# Antibody Contacts Along a Proline-Rich Surface of Peptidase M15

A proline juts from a loop of Peptidase M15 from Actinomycetes, offering an antibody both a nonpolar ring and a backbone carbonyl. More prolines and several charged residues lie nearby.

Target: MAGDQFLNATLEVKRKFIRRKAGEMGLTVTSEYRNDPNSFHGKNRAIDVAGAPAAMARFFRAFEPLAREKKGVRELFYDPVGAWDNFQRIPPVGGHSDHVHIAFDPPPTSS

Starting antibody Fv: VH: QVQLQQPGTDLVKPGASVKLSCKASGYISSYAAFHWVKQRPGQGLEWIGNILLGSGKINQNEKFKNKATLTVDKSSSTAYMHLSSLTSEDSAVYYCAISGRANAYWGQGTTLTVSS VL: DIVMTQSQKFMSTSVGDRVSVTCKASQNVLEGLAWYQQKPGQSPKALIYSATFRNSGVPDRFTGSGSGTDFTLTISDVQSEDLTEYFCEQVASTPYTFGGGTKLEIK

Predicted complex (target, then binder):
């Protein structure tokens, strides 16, 4: 999916795309919604995936352009490879060595 | 910016317990993690574990599972580490550190002395 | 547990030199490697994260390189304040583990 296509997709389309990419890489979705209203999981805007380290690294790198280029990926965490928050590369956040965390935005409002 | 405040020293007797604190000031994101690290003189650094502020998930070094208990108080942004059954081997500097920001920050450490 | 080895405990250098501190992981850690500086009596200061990225405020004379198992911290144009101790840490797998440290000394 091209960056602008992802950016402008509804949240449900983004979730379907993320789940499909995870499945193609042999990863399992281990979390989506949590009862934690202060997190993106609580807003149903995050997905955690787990599997082989090489597959998790590939997943991280596949979504990295969308985080870097402000194309709808708000958070992307995998301690062995890196972390993106608010479109900025940051130090690994910790607690993300056994899964990849991806959080995503609703489509922008048009003006 | 985040600053981490730890008490400078604590002196305890063998067999006792102690609860070390680490208070964060400034904005702390929900994905922040508080890490605890032990450093004995001439012995390098050992990671004890971390606790994620948002989820409360604990990741702990198996070496310390019967020694250290990690908790966090979200309302005060304070992490705690309870050390039990203290021996002279527990005498060390204990650092807390926080991640989940662009800059990782470390406290100044608490020097714990276990003395008969 | 992943063992992080800094094979040289001490290294001699001079102000103005270029020095490389090495760190070897017992298993593949990808880019999950950080470098810290620690001066006597102080807490560690984060220099490099994810193997190659400088933390904010770290001078560009500090460069991290490597991936997988072999990592290097290079200090170009060594300054007197750089003559202290450096540690690597892997964050790829719990428990996170540190190297034993390398002390830079005046030649």

Numbering runs sequentially along each chain, and residues not marked heavy or light belong to the target. All structures and binding effects described here are computed, and none has been tested experimentally.

The proline is P80, flanked by light L30 and A92 and hydrogen-bonded to the backbone of light E31 and G32. Light Y49 covers I90, P91 and P92. Each candidate makes two swaps in the incumbent, the best design so far, which makes individual effects hard to separate.

## The proline loops and their neighbors

The first candidate combines heavy S99L with light G32A. The serine hydrogen-bonds to the V93 backbone, the glycine to that of P80. Predicted affinity falls sharply. Leucine rests against V93 and alanine against P80, but both bonds vanish, as does the one from light E31 to P80. Nonpolar contact seems a poor substitute, even with heavy S30 now reaching N38.

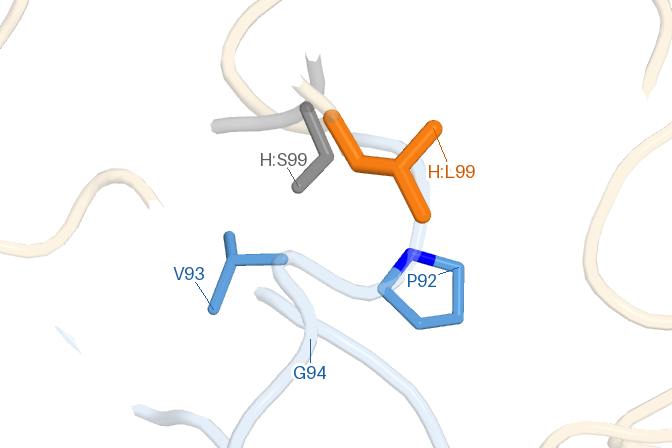
Heavy S99L beside P92, V93 and G94, with the old side chain gray, the new one orange and target residues blue. In every panel, a dashed line is a polar contact in that particular model; the description keeps to bonds found in a majority of the models.

Light S50E and A92W come next, replacing a serine that grazes V81, G82, R89 and P92 and an alanine that lies against P80. This candidate is expected to be a much weaker binder. It cannot be placed reliably on the target, so crowding by tryptophan is only a conjecture.

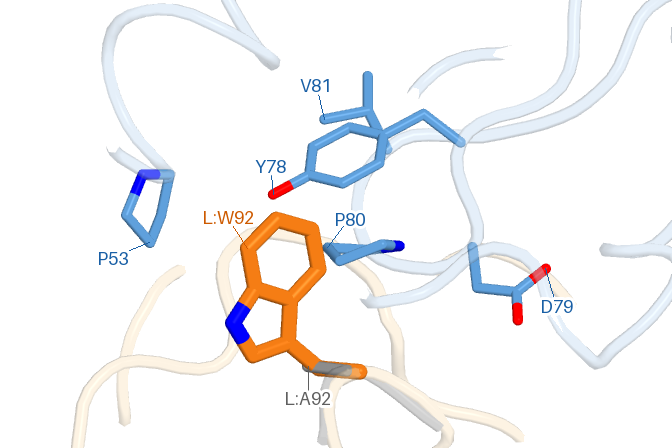
Light A92W near Y78, D79 and P80, with the variant overlaid on the earlier design's pose.

Heavy Y31H alters a tyrosine that contacts E75, F77 and V93 and hydrogen-bonds to D85, while light Y96R removes a bond to D79. The pair outperforms in silico and becomes the incumbent. Histidine keeps F77 and the D85 bond, and arginine bonds to the P92 backbone. A positive charge may also suit the acidic surroundings.

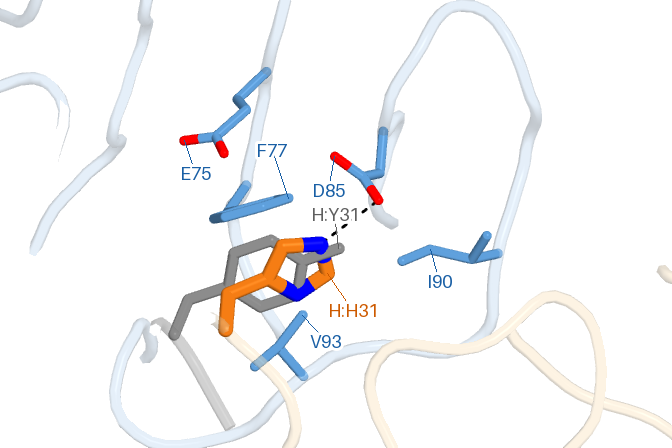
Heavy Y31H among E75, F77, D85 and V93.

Heavy A104I and light V91I enlarge residues that respectively skim P91 and touch P92. The modelled interaction gets stronger, and both are carried forward. Heavy I104 settles against P91 and light I91 spans D79 and P92, probably filling spare room. Heavy S99 shifts its backbone partner from V93 to P92, and light Y49 loses a bond to R89.

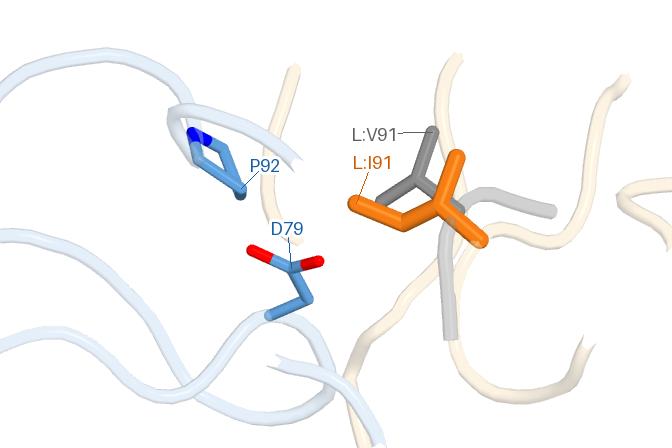
Light V91I beside D79 and P92.

## The glycine pair and the V81 edge

Heavy L52 only brushes G94 and G95, and heavy K57, initially salt-bridged to D98, now hardly reaches it. With heavy L52F and K57R, the candidate is inferior by the score. Phenylalanine covers both glycines and H96, and arginine bonds to the G95 backbone, so the contacts do not explain the loss.

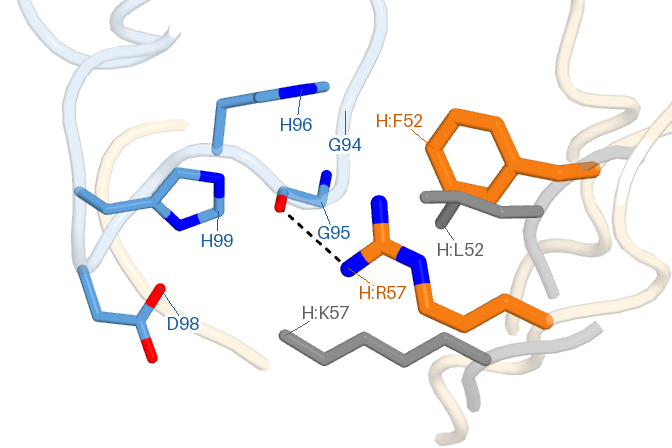
Heavy L52F and K57R near G94, G95, H96 and D98.

Heavy L52Y revisits that leucine, together with light I91L at the contact with D79 and P92. Predicted affinity drops. Tyrosine bonds to both glycine backbones, and leucine retains isoleucine's partners. Either an aromatic ring is awkward at heavy 52 or the branching of light 91 matters.

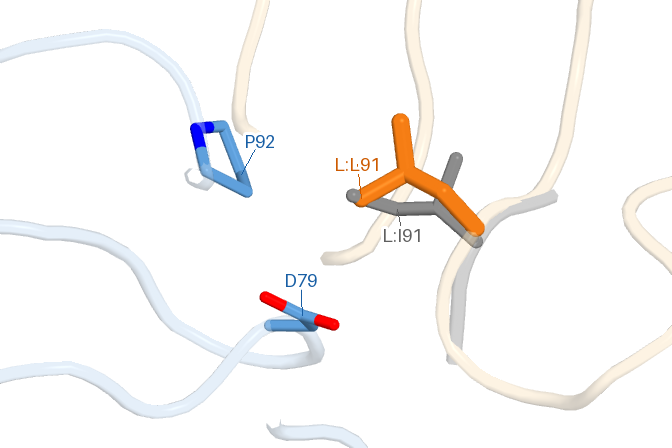
Light I91L against D79 and P92.

Heavy N50F replaces another residue skimming G94 and G95, and light S50K lengthens the serine near V81 and G82. The candidate underperforms badly in silico. Phenylalanine meets the glycines, while lysine lies along V81 and G82 and bonds to the V81 backbone. Such bulk may cost more in strain or burial of charge than it returns.

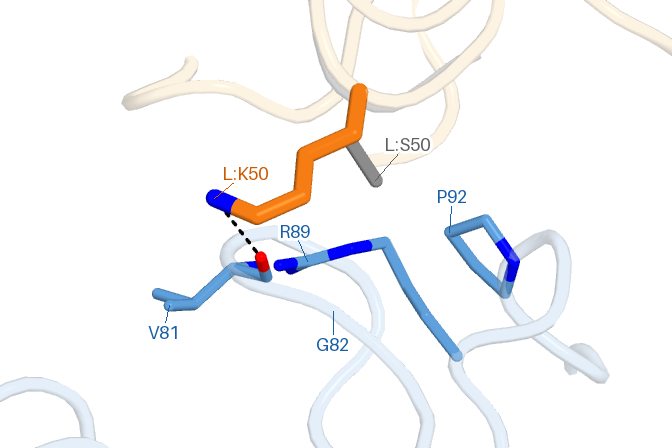
Light S50K near V81, G82 and R89.

Heavy S30G and light S50G strip away serines that lightly touch N38 and the V81 edge, respectively. A weaker binder is expected. Neither glycine holds a steady contact, and added flexibility may contribute.

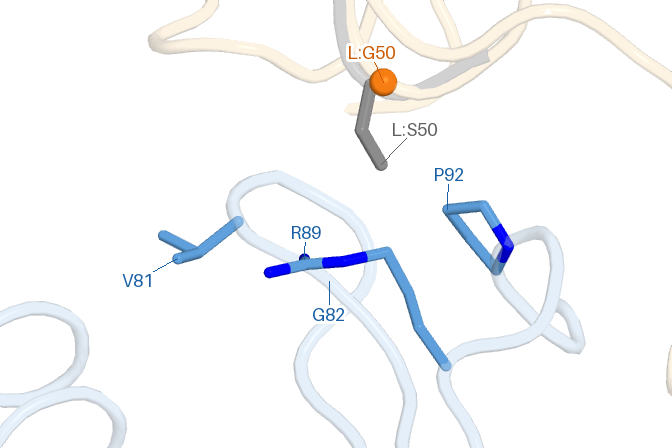
Light S50G beside V81, G82, R89 and P92.

## R89 and the acidic patches

Heavy N50D puts a charge at the margin of G94 and G95, and light F53G deletes a ring resting on R89. Predicted affinity is essentially unchanged, and the incumbent stays. Aspartate has no stable partner and glycine scarcely reaches R89. Light Y49 and S50 gain bonds to R89, however, and heavy K57 regains D98, perhaps compensating.

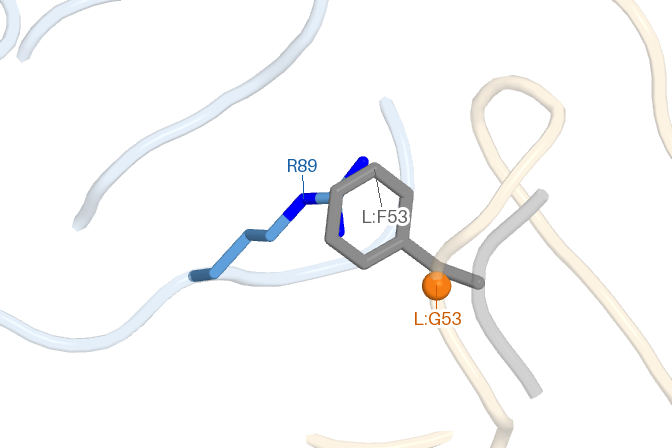
Light F53G next to R89.

By now heavy H31 bonds to E75 and touches F77. Its reversion, heavy H31Y, accompanies heavy N50Q beside the glycines. The score comes out about level, so neither is kept. Tyrosine contacts E75 and F77 without the bond, and glutamine remains peripheral. Either ring apparently serves at heavy 31.

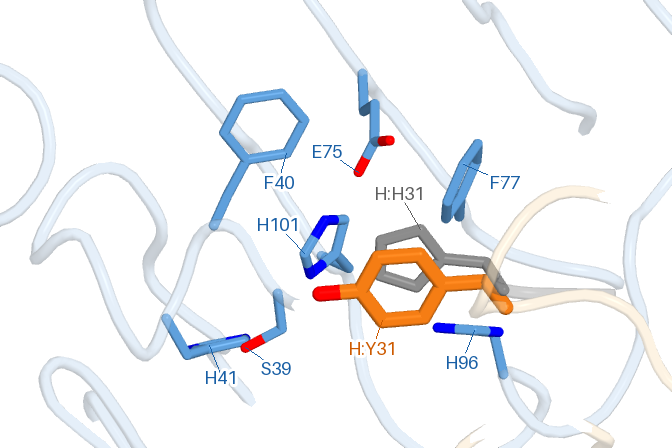
Heavy H31Y near F40, E75 and F77.

Light F53Y adds a hydroxyl to the ring on R89, while light R96Y reverts an arginine now only loosely touching D79 and G94. The modelled interaction weakens. The tyrosines bond to R89 and D79, respectively, and heavy S99 gains contact with V93. These gains leave the result unexplained, though the lost positive charge near D79 could matter.

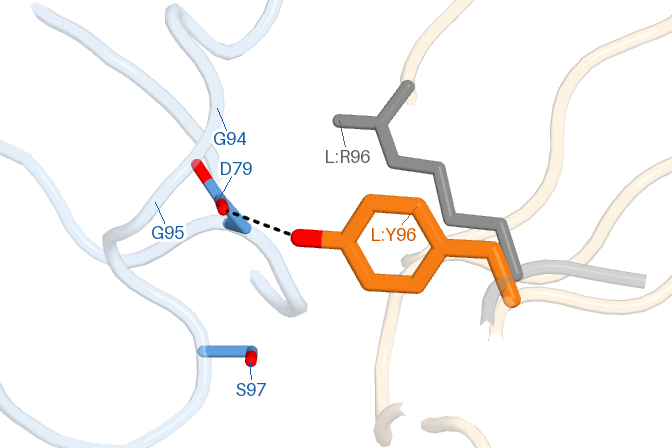
Light R96Y near D79, G94 and S97.

Heavy A32R extends an alanine at the edge of V93, and light Y49I replaces the ring over I90, P91 and P92. The candidate is far inferior by the score. Arginine forms a salt bridge with D85 and light S50 bonds to V81, but isoleucine retains only P91, and light I91 loses D79. Uncovering the proline loop is a plausible cause.

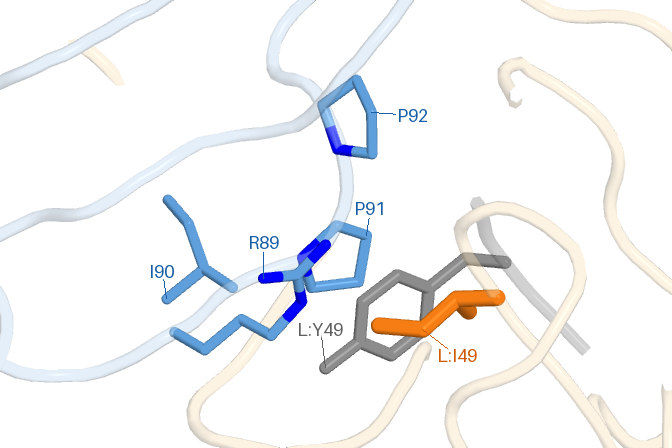
Light Y49I beside I90, P91 and P92.

## From P80 across to E75

Light E31P and G32Y alter both residues bonded to the P80 backbone, the glutamate also forming a salt bridge with R61. Predicted affinity plunges. No dependable binding geometry emerges. Proline lacks both the charge and a backbone NH, and tyrosine may not fit where glycine does.

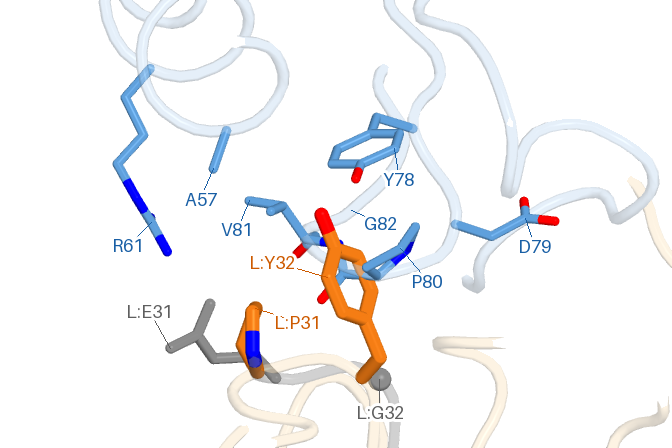
Light E31P and G32Y near R61 and P80, with the variant superimposed on the earlier design's pose.

Heavy S30R and A102T change residues in faint contact with N38 and P91, respectively. The result is expected to be a stronger binder and takes over as incumbent. Arginine lies against F40 and forms a salt bridge with E75, while threonine just reaches Q88 and P91. Heavy R101 also engages I90 and the D85 backbone. Arginine's long, charged side chain plausibly suits an aromatic residue beside an acid, although the swaps are not tested separately.

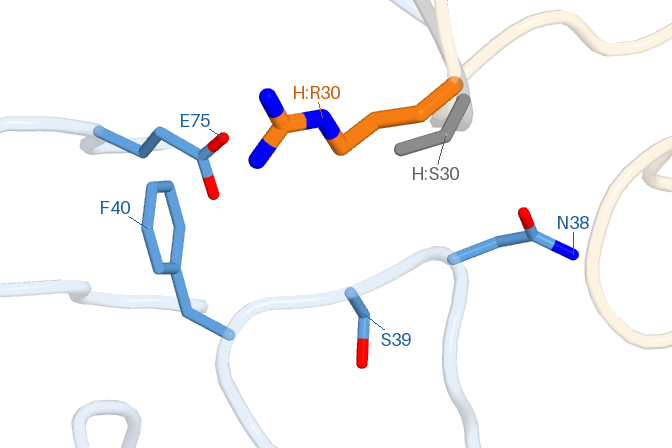
Heavy S30R near N38, F40 and E75.

Light I91F replaces the isoleucine on D79 and P92, and light R96Y again removes the arginine near D79 and G94. In silico, the pair underperforms by a wide margin. Tyrosine bonds to D79, but phenylalanine loses P92 and only skirts D79, P80 and S97, suggesting that it cannot occupy isoleucine's space.

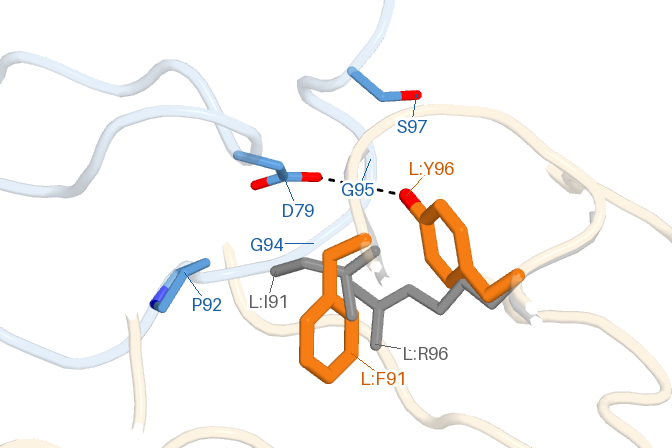
Light I91F and R96Y around D79, P92 and S97.

Heavy R101S shortens an arginine that engages D85, Q88 and I90, while light Y49F takes the hydroxyl from the ring covering R89 through P92. The modelled interaction holds about steady, leaving the incumbent in place. Phenylalanine preserves that coverage, so the hydroxyl seems dispensable. Serine merely brushes I90 and P91, and heavy S99 returns to V93. The contacts do not explain why losing arginine costs so little.

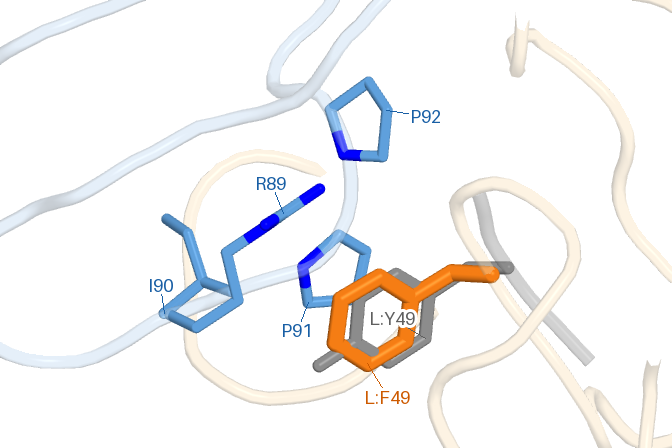
Light Y49F over R89, I90, P91 and P92.

Heavy I104L reshapes the contact with P91, and light A92L enlarges the one with P80. A far weaker binder is predicted. Light L92 still touches P80, but heavy L104 loses P91, and heavy R101 gives up hydrogen bonds to Q88 and the D85 backbone. New contacts with P53, V93 and S97 suggest that the antibody shifts, perhaps to accommodate the larger residue.

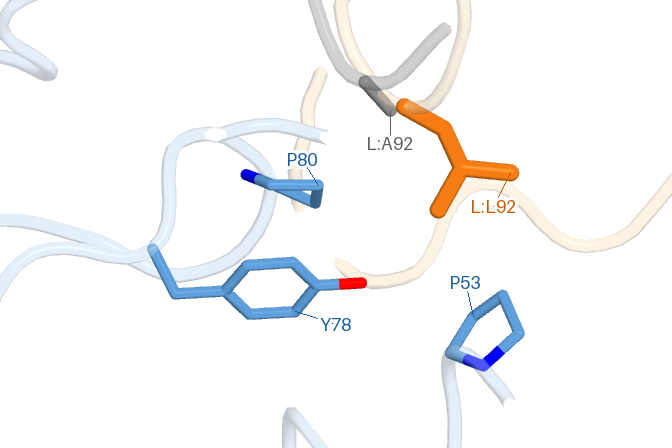
Light A92L near P53, Y78 and P80.

## What the surface asks of a binder

The best design carries heavy S30R, Y31H, A102T and A104I with light V91I and Y96R. It is far superior to the start by the score, and its interface is modelled with confidence.

Final antibody Fv: VH: QVQLQQPGTDLVKPGASVKLSCKASGYISRHAAFHWVKQRPGQGLEWIGNILLGSGKINQNEKFKNKATLTVDKSSSTAYMHLSSLTSEDSAVYYCAISGRTNIYWGQGTTLTVSS VL: DIVMTQSQKFMSTSVGDRVSVTCKASQNVLEGLAWYQQKPGQSPKALIYSATFRNSGVPDRFTGSGSGTDFTLTISDVQSEDLTEYFCEQIASTPRTFGGGTKLEIK

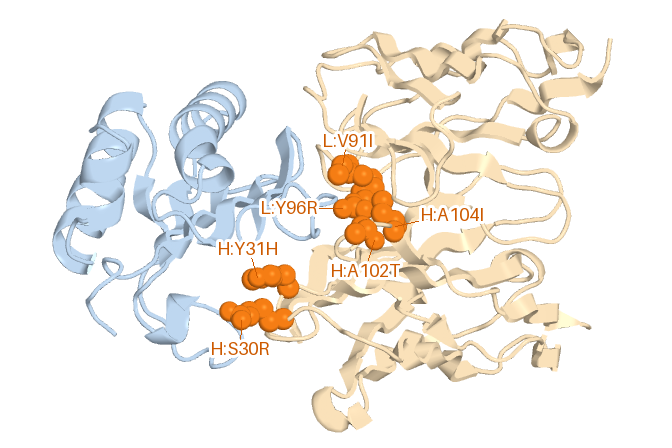
The final complex, with the target pale blue, the antibody pale orange and side chains that differ from the start as orange spheres.

Although every swap is judged in a pair, the predictions favor a close fit around the prolines. At P80, this means light L30, a small light A92, and light E31 and G32 for backbone bonding, with the glutamate reaching R61. P91 and P92 suit an aromatic ring at light 49, isoleucines at heavy 104 and light 91, and a serine at heavy 99 to bond with the backbone.

Near the acids, the predictions favor arginine at heavy 30 and, less directly, at light 96, with histidine or tyrosine at heavy 31 against F77. Heavy R101 and light F53 make contacts but appear replaceable.

The changes to avoid, on this computed evidence, are enlarging light G32 or A92, replacing light S50, exchanging either isoleucine for leucine, and placing aromatic rings at light 91 or heavy 50 and 52. Extra contacts alone are no assurance of higher predicted affinity.